# An antibody Fv against a Chryseobacterium FkbM protein

The starting design was an antibody Fv, with a heavy chain (HC) and a light chain (LC), set against a methyltransferase FkbM domain-containing protein from Chryseobacterium, possibly just one domain of it.

Target sequence: MKIDVEGYEAVVILGNKEIILKNRPVIFSEYDRQWISEEGSYTPDDLFNFFNDNKFEIYSRVHNKVIQKSDFPNVFQDNWIIKPINVELN

Starting design: VH: EVQLVESGGGLVQPGGSLRLSCAASGLSFSDSSSRWVRQAPGKGLEWVSLISRLGTPYYADSVKGRFIISRHNSKNILYLQMNSLRAEDTAVYFCARPVLSQKKIVWGQGTAVTVSA VL: DIQLTQSPSFLSASVGDRVTITCRASQGINKLLAWYQQKPGRAPKLLIYAASNLQSGVPSRFSGSGSGTVFTLTISSLQPEDFATYYCQQTIEFPRTFGQGTKLEIK

This is the structural model for those sequences.
């Protein structure tokens, strides 16, 4: 699943929770803290916590690592590879 | 092209009411947050209110309880209902919204409100 | 509410000068600060978002920096069209707030 919606990523992801939880896809998404905040329907924390709380990991292409809760306050603009934990990637 | 046009400004007495409108073309108000910002004559910018895409309103403390932000999705109009107006509400009122695909903010030209006895 | 204080409130400079404007927040706002330019009789224009990201179509002589509570806007070589008032805005929480503005005049 590829998400390039330039600030709507939280709306697209959190508006489709059921599909994401059912299908557990690998997700490629832009992340932009400023423009998620400008949209204002959800917080950046809502987006991070959805994946963190549902056994997904988020790989940051900008920080070159899987981001943890302690890292997230310093993540502003990024490209994420979001993977289900304990499933093989295809 | 996205364009925003404010209307409904004018002269009103203290304690009176006025409804501002912001008409949009090119994009729908239902697709993103929208906001009002005002500027008193010779003064700086003041953030007034925002309505989120999901319809949640937010207000500056100076207007909370007196102003109501809303939108009409089928008419594609953003509103600001201003009640219990005070002299300090005198300003040019701008509507604005993001165009998220372009990572920019589009602004209207402003509509003037004067609150005077 | 988060207060933003800009310095200086007024600045006079010559074409070609390097100009720096400072914005101080009353509490930490991470990098969630925007800079706006406003010319007389016009609506504001977004220059920089998230402290350092240059808005599309804004000349590269504009730059922003900072994190936490102190932020700067820099114009590396002032041009006649840069005569305007500049505002910072915090974007971390509602209600949003603006700095009081910095009026830049060209000598």
């Amino acid at each position: 699943m590829k998400i390039d919606v330039e600030g709507y990523e939280a709306v697209v992801i959190l508006g489709n929770k059921e599909i994401i939880l059912k299908n557990r896809p690998v997700i490629f998404s832009e992340y932009d803290r400023q423009w998620i905040s400008e949209e204002g329907s959800y917080t950046p924390d809502d987006l991070f916590n959805f994946f963190n709380d549902n056994k997904f990991e988020i790989y940051s292409r900008v920080h070159n690592k899987v981001i943890q809760k302690s890292d997230f306050p310093n993540v502003f603009q990024d490209n994420w590879i979001i993977k289900p934990i304990n499933v093989e990637l295809n | 092209e996205v364009q925003l046009v404010e209307s409904g400004g004018g002269l009103v007495q203290p304690g009176g009411s006025l409804r501002l409108s912001c008409a949009a073309s090119g994009l729908s108000f239902s697709d993103s947050s929208s906001r009002w910002v005002r500027q008193a004559p010779g003064k700086g910018l003041e953030w007034v209110s925002l309505i989120s895409r999901l319809g949640t309103p937010y207000y500056a403390d100076s207007v909370k309880g007196r102003f109501i932000i809303s939108r009409h999705n089928s008419k594609n109009i953003l509103y600001l209902q201003m009640n219990s107006l005070r002299a300090e509400d005198t300003a040019v009122y701008f509507c604005a919204r993001p165009v998220l695909s372009q990572k920019k903010i589009v602004w209207g030209q402003g509509t003037a409100v004067t609150v005077s006895a | 509410d988060i207060q933003l204080t800009q310095s200086p409130s007024f600045l006079s400079a010559s074409v070609g000068d390097r100009v720096t404007i400072t914005c101080r927040a009353s509490q930490g706002i991470n990098k969630l600060l925007a800079w706006y330019q406003q010319k007389p009789g016009r609506a504001p224009k977004l220059l920089i978002y998230a402290a350092s990201n240059l808005q599309s179509g804004v000349p590269s002589r504009f730059s922003g920096s900072g994190s936490g509570t102190v932020f700067t806007l820099t114009i590396s070589s002032l041009q006649p069209e840069d005569f305007a008032t500049y505002y910072c805005q915090q974007t971390i929480e509602f209600p949003r707030t603006f700095g009081q503005g910095t009026k830049l005049e060209i000598k």

All structures and binding effects here came from a prediction model, so they are presumably sensible estimates, but none was measured. Numbering is sequential along each chain, and residues without an HC or LC label belong to the target.

The Fv straddled a helical stretch from Arg33 to Glu39. HC Leu100, HC Lys103 and LC Tyr49 lay against Trp35, while HC Arg35 formed a salt bridge with Glu38. CDR-H2 reached Val11 and Tyr42, and CDR-L1 rested on Phe76.

## CDR-H2 and the surrounding contacts

The first step paired HC S52H with LC K31N, and computed binding went down. HC Ser52 had grazed Gly40 and Ser41, and LC Lys31 had rested on Phe76. The variant had no reliable pose, so its contacts could not explain the drop.

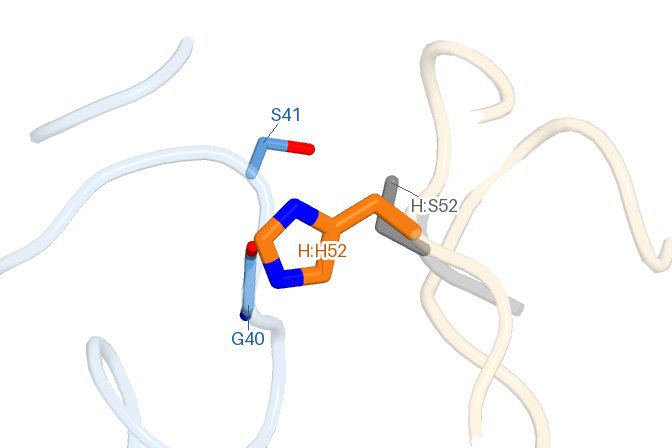
HC S52H beside target Gly40 and Ser41, with the old side chain gray, the new one orange and target residues blue. These views use one predicted model apiece and draw its polar contacts as dashes; the text follows the consensus of the predictions, so the two can differ.

HC R53S, T56I and P57T together came out ahead in the prediction and were carried forward. HC Arg53 had leaned on Val11, whereas the serine hydrogen-bonded to Glu39 and Ser41. HC Ile56 added packing on Ser41, and position 57 stayed out of steady contact. HC Ser52 and HC Leu54 also gained hydrogen bonds to Ser41, although HC Ser33 lost one to Glu39. A smaller polar residue may have let the loop settle closer, but no mutation was tested alone.

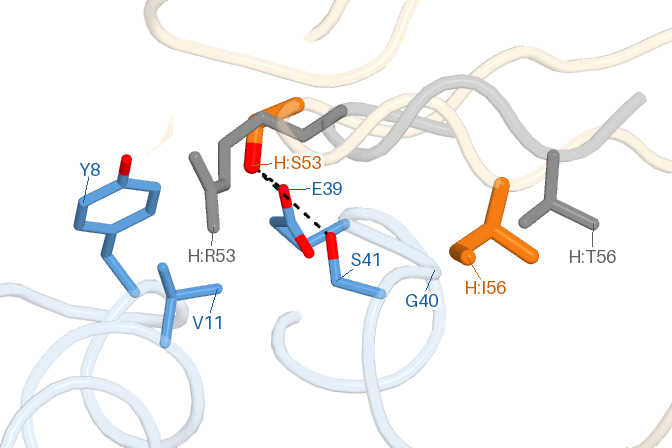
HC R53S and T56I with target Val11, Glu39, Gly40 and Ser41.

With HC L54F and L100Y, computed binding fell sharply. HC Leu54 had fitted against Ser41 and Tyr42, and HC Leu100 among Gly7, Tyr8, Trp35 and Glu39. No dependable pose emerged, perhaps because one or both sites could not easily take a rigid ring.

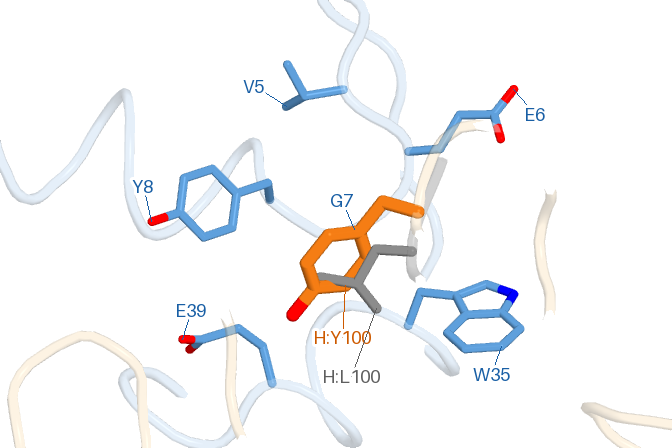
HC L100Y among target Gly7, Tyr8, Trp35 and Glu39.

HC I56A with LC R96K underperformed in silico. The alanine gave up isoleucine's packing on Ser41 and only brushed Gly40, while the lysine kept arginine's hydrogen bond to the Ser37 backbone. HC Leu100 also slipped off Glu39. Lost packing may have been responsible, though new contacts appeared at Val11 and Glu38.

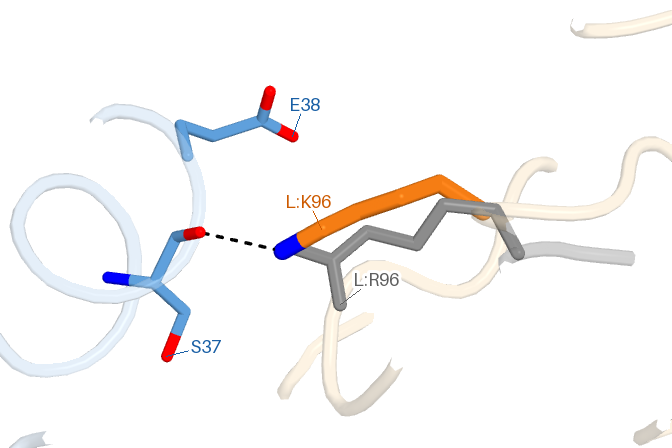
LC R96K near target Ser37 and Glu38.

## The heavy-chain loops around Trp35 and Ser41

Computed binding went up with HC P98L and LC I29V, making this the best design so far. HC Pro98 had touched only Trp35, but the leucine also reached Glu38 and Glu39, plausibly covering the nonpolar stems of their side chains. HC Ser33 regained its bond to Glu39, while HC Ile105 left Trp35. LC position 29 made no steady contact before or after, so the leucine was the likelier, though unproven, contributor.

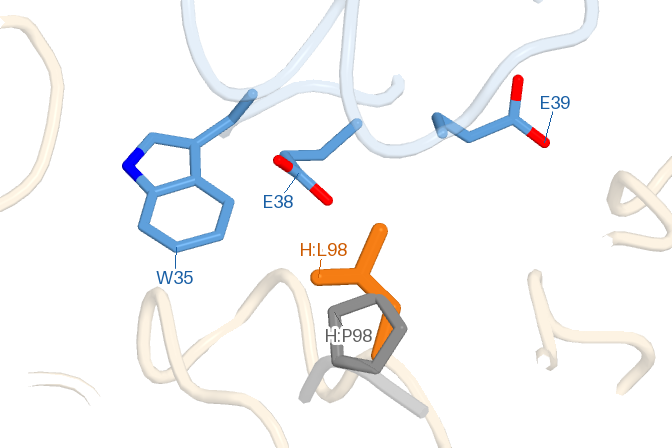
HC P98L against target Trp35, Glu38 and Glu39.

The next step combined HC S52Q, HC I56L and LC K31F, and came out far behind in the prediction. By then HC Ser52 was tucked against Glu39, Gly40 and Ser41, while HC Ile56 only skimmed Ser41 and LC Lys31 still lay on Phe76. The variant could not be placed with confidence, and crowding by the glutamine was only one possible cause.

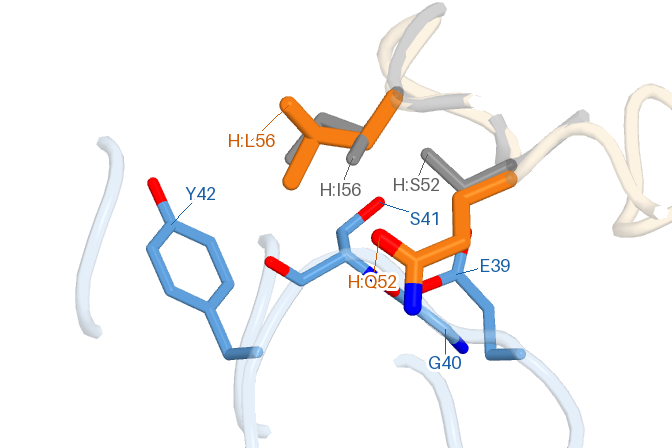
HC S52Q and I56L, overlaid on the earlier design's pose, near target Glu39 through Tyr42.

HC S52H, HC K103L and LC T91Y underperformed badly in silico. All three replaced polar partners of the target: HC Ser52 had bonded to Ser41, HC Lys103 to Glu30 and Asp32, and LC Thr91 to Gln34. Leucine cannot form salt bridges, but without a trustworthy pose the loss could not be apportioned.

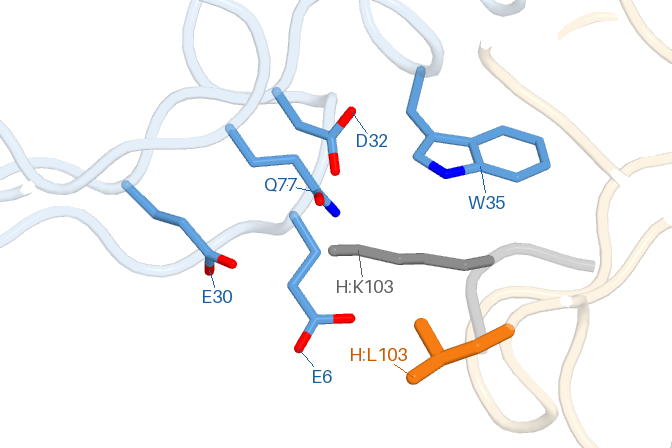
HC K103L, overlaid on the earlier design's pose, near target Glu30, Asp32 and Trp35.

HC S52L alone sent computed binding steeply down. Leucine is bulkier than serine and lacks a hydroxyl to bond with Ser41, and the pose again became uncertain. Histidine, glutamine and leucine had now all appeared here in lower-ranked designs, suggesting little room beside Gly40.

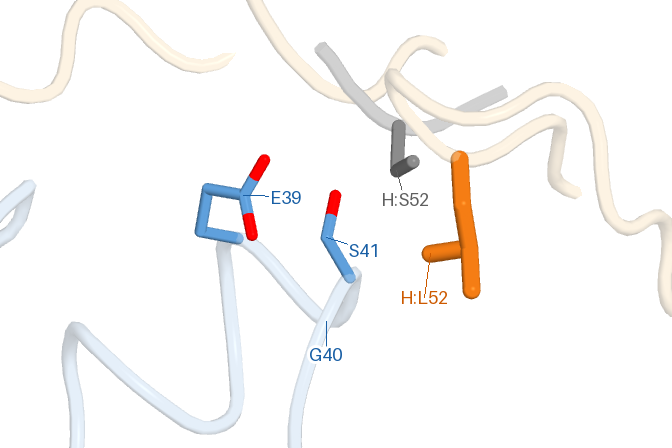
HC S52L beside target Glu39, Gly40 and Ser41.

Another single mutation, HC K103S, came out behind in the prediction. The serine still touched Trp35 but lost lysine's salt bridges to Glu30 and Asp32. This acidic patch apparently favored a long, positively charged side chain.

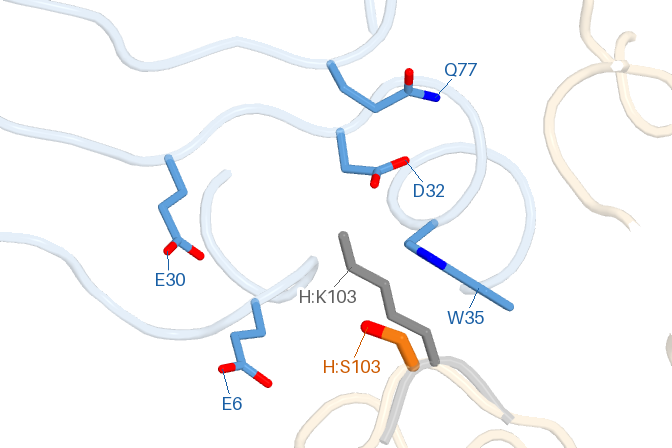
HC K103S near target Glu30, Asp32 and Trp35.

For HC I56S with L100R, computed binding dropped a long way. Position 56 remained at the fringe of the interface, but the arginine kept only Tyr8, giving up leucine's contacts with Gly7, Trp35 and Glu39. Despite the acids nearby, a charged group probably suited this partly aromatic site poorly.

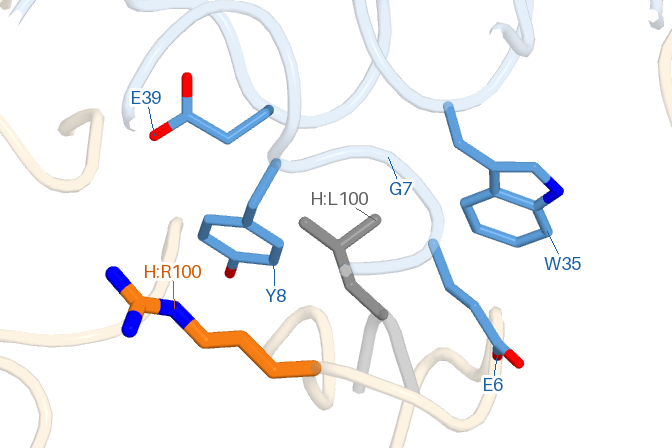
HC L100R among target Glu6, Gly7, Tyr8, Trp35 and Glu39.

## CDR-H1 and neighboring CDR-H3

HC D31Y left computed binding about level and was not kept. The aspartate had by then been only just touching Tyr8, and the tyrosine reached it through a backbone hydrogen bond. Such a bond needs no particular side chain, which may explain why the ring added little.

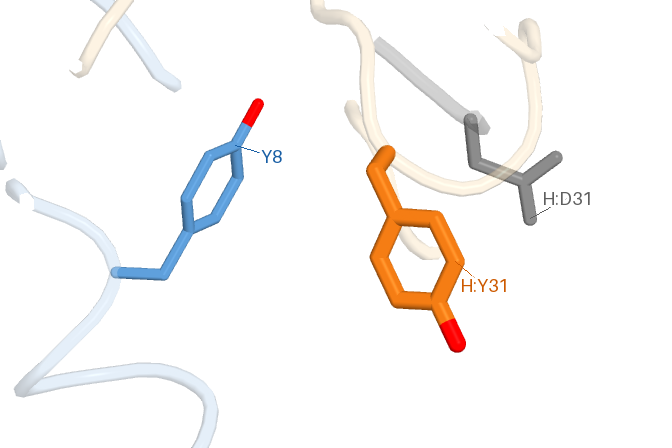
HC D31Y next to target Tyr8.

HC S33P with L100F underperformed the best design so far in silico. Proline still packed on Glu39 but, lacking both a hydroxyl and a backbone NH, lost serine's hydrogen bonds to the Glu38 and Glu39 backbone. Phenylalanine kept leucine's contacts except the one with Trp35. Either loss could have mattered.

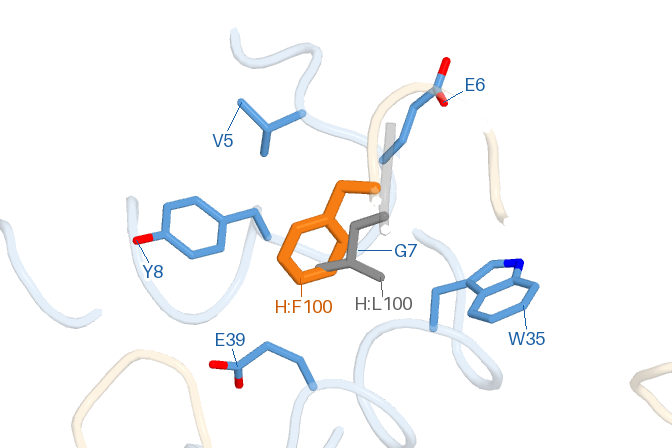
HC L100F with target Gly7, Tyr8, Trp35 and Glu39.

Pairing HC S33R with L100F put the design far behind in the prediction. No credible pose remained to show what replaced the serine's bonds or the leucine's packing. Since the phenylalanine was shared with the previous step, the deeper fall pointed to arginine, which was probably too long to fit against the helix.

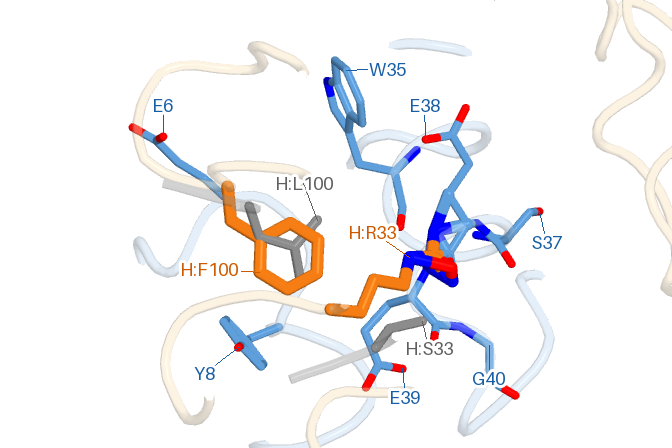
HC S33R and L100F around target Tyr8, Trp35, Glu38 and Glu39.

## The light chain along the helix

Computed binding went down with HC Y58R, LC L32Y and LC Y49F. HC Arg58 kept tyrosine's bond to the Gly40 backbone but not its packing. LC Tyr32 gained a hydrogen bond to Arg33 while losing leucine's contact with Gln34, and LC Phe49 packed on Gln34 and Trp35 as before. Elsewhere, bonds from HC Leu54 to Ser41 and LC Asn53 to Gln77 disappeared, and new ones to Ser37 apparently did not compensate.

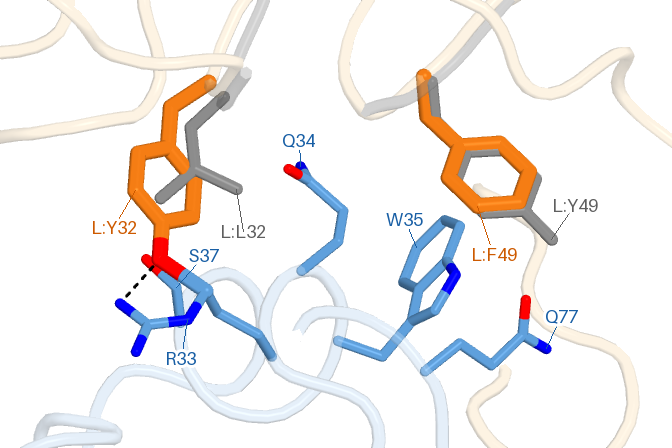
LC L32Y and Y49F near target Arg33, Gln34 and Trp35.

LC F94Y outperformed the best design so far in silico and was kept. Phenylalanine had rested on Gly40, whereas tyrosine hydrogen-bonded to the backbone of Ser37 and Glu38. Its added hydroxyl presumably satisfied carbonyls exposed near the helix end. LC Arg96 meanwhile moved its bond from the Ser37 backbone to the side chain.

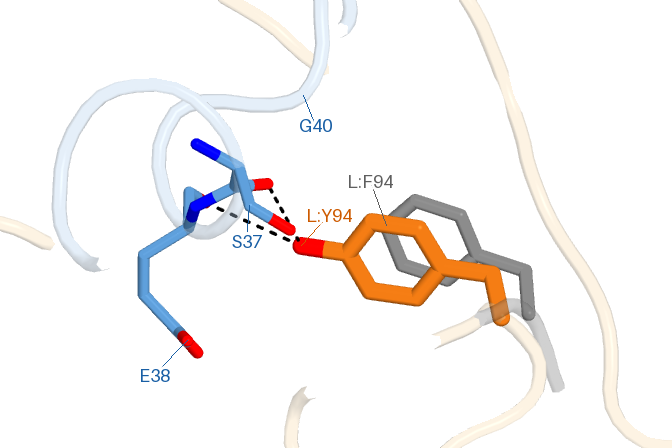
LC F94Y near target Ser37, Glu38 and Gly40.

## What the target favored

The best design overall carried HC R53S, T56I, P57T and P98L with LC I29V and F94Y. It came out far ahead of the start in the prediction, with a confidently modelled interface.

Final design: VH: EVQLVESGGGLVQPGGSLRLSCAASGLSFSDSSSRWVRQAPGKGLEWVSLISSLGITYYADSVKGRFIISRHNSKNILYLQMNSLRAEDTAVYFCARLVLSQKKIVWGQGTAVTVSA VL: DIQLTQSPSFLSASVGDRVTITCRASQGVNKLLAWYQQKPGRAPKLLIYAASNLQSGVPSRFSGSGSGTVFTLTISSLQPEDFATYYCQQTIEYPRTFGQGTKLEIK

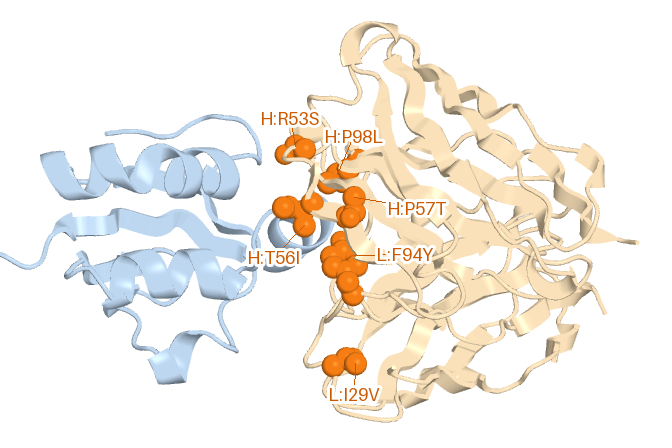
The whole final complex, with the target pale blue, the binder pale orange and side chains that differ from the start as orange spheres.

The predictions favored small hydrogen-bonding residues along Glu38 to Ser41, namely serines at HC 33, 52 and 53, joined by tyrosine at LC 94 to bond the helix backbone. Around Trp35 they favored leucines at HC 98 and 100. Positive charge belonged opposite the acids, with HC Lys103 facing Glu30 and Asp32, and HC Arg35 and LC Arg96 facing Glu38. HC Leu54 covered Val11 and Tyr42, while CDR-L1 held the Phe76 edge.

The clearest things to avoid were bulk at HC 52 and loss of the lysine at HC 103. Proline or arginine at HC 33, and rings or arginine at HC 100, were also disfavored, though these were only tested alongside other mutations.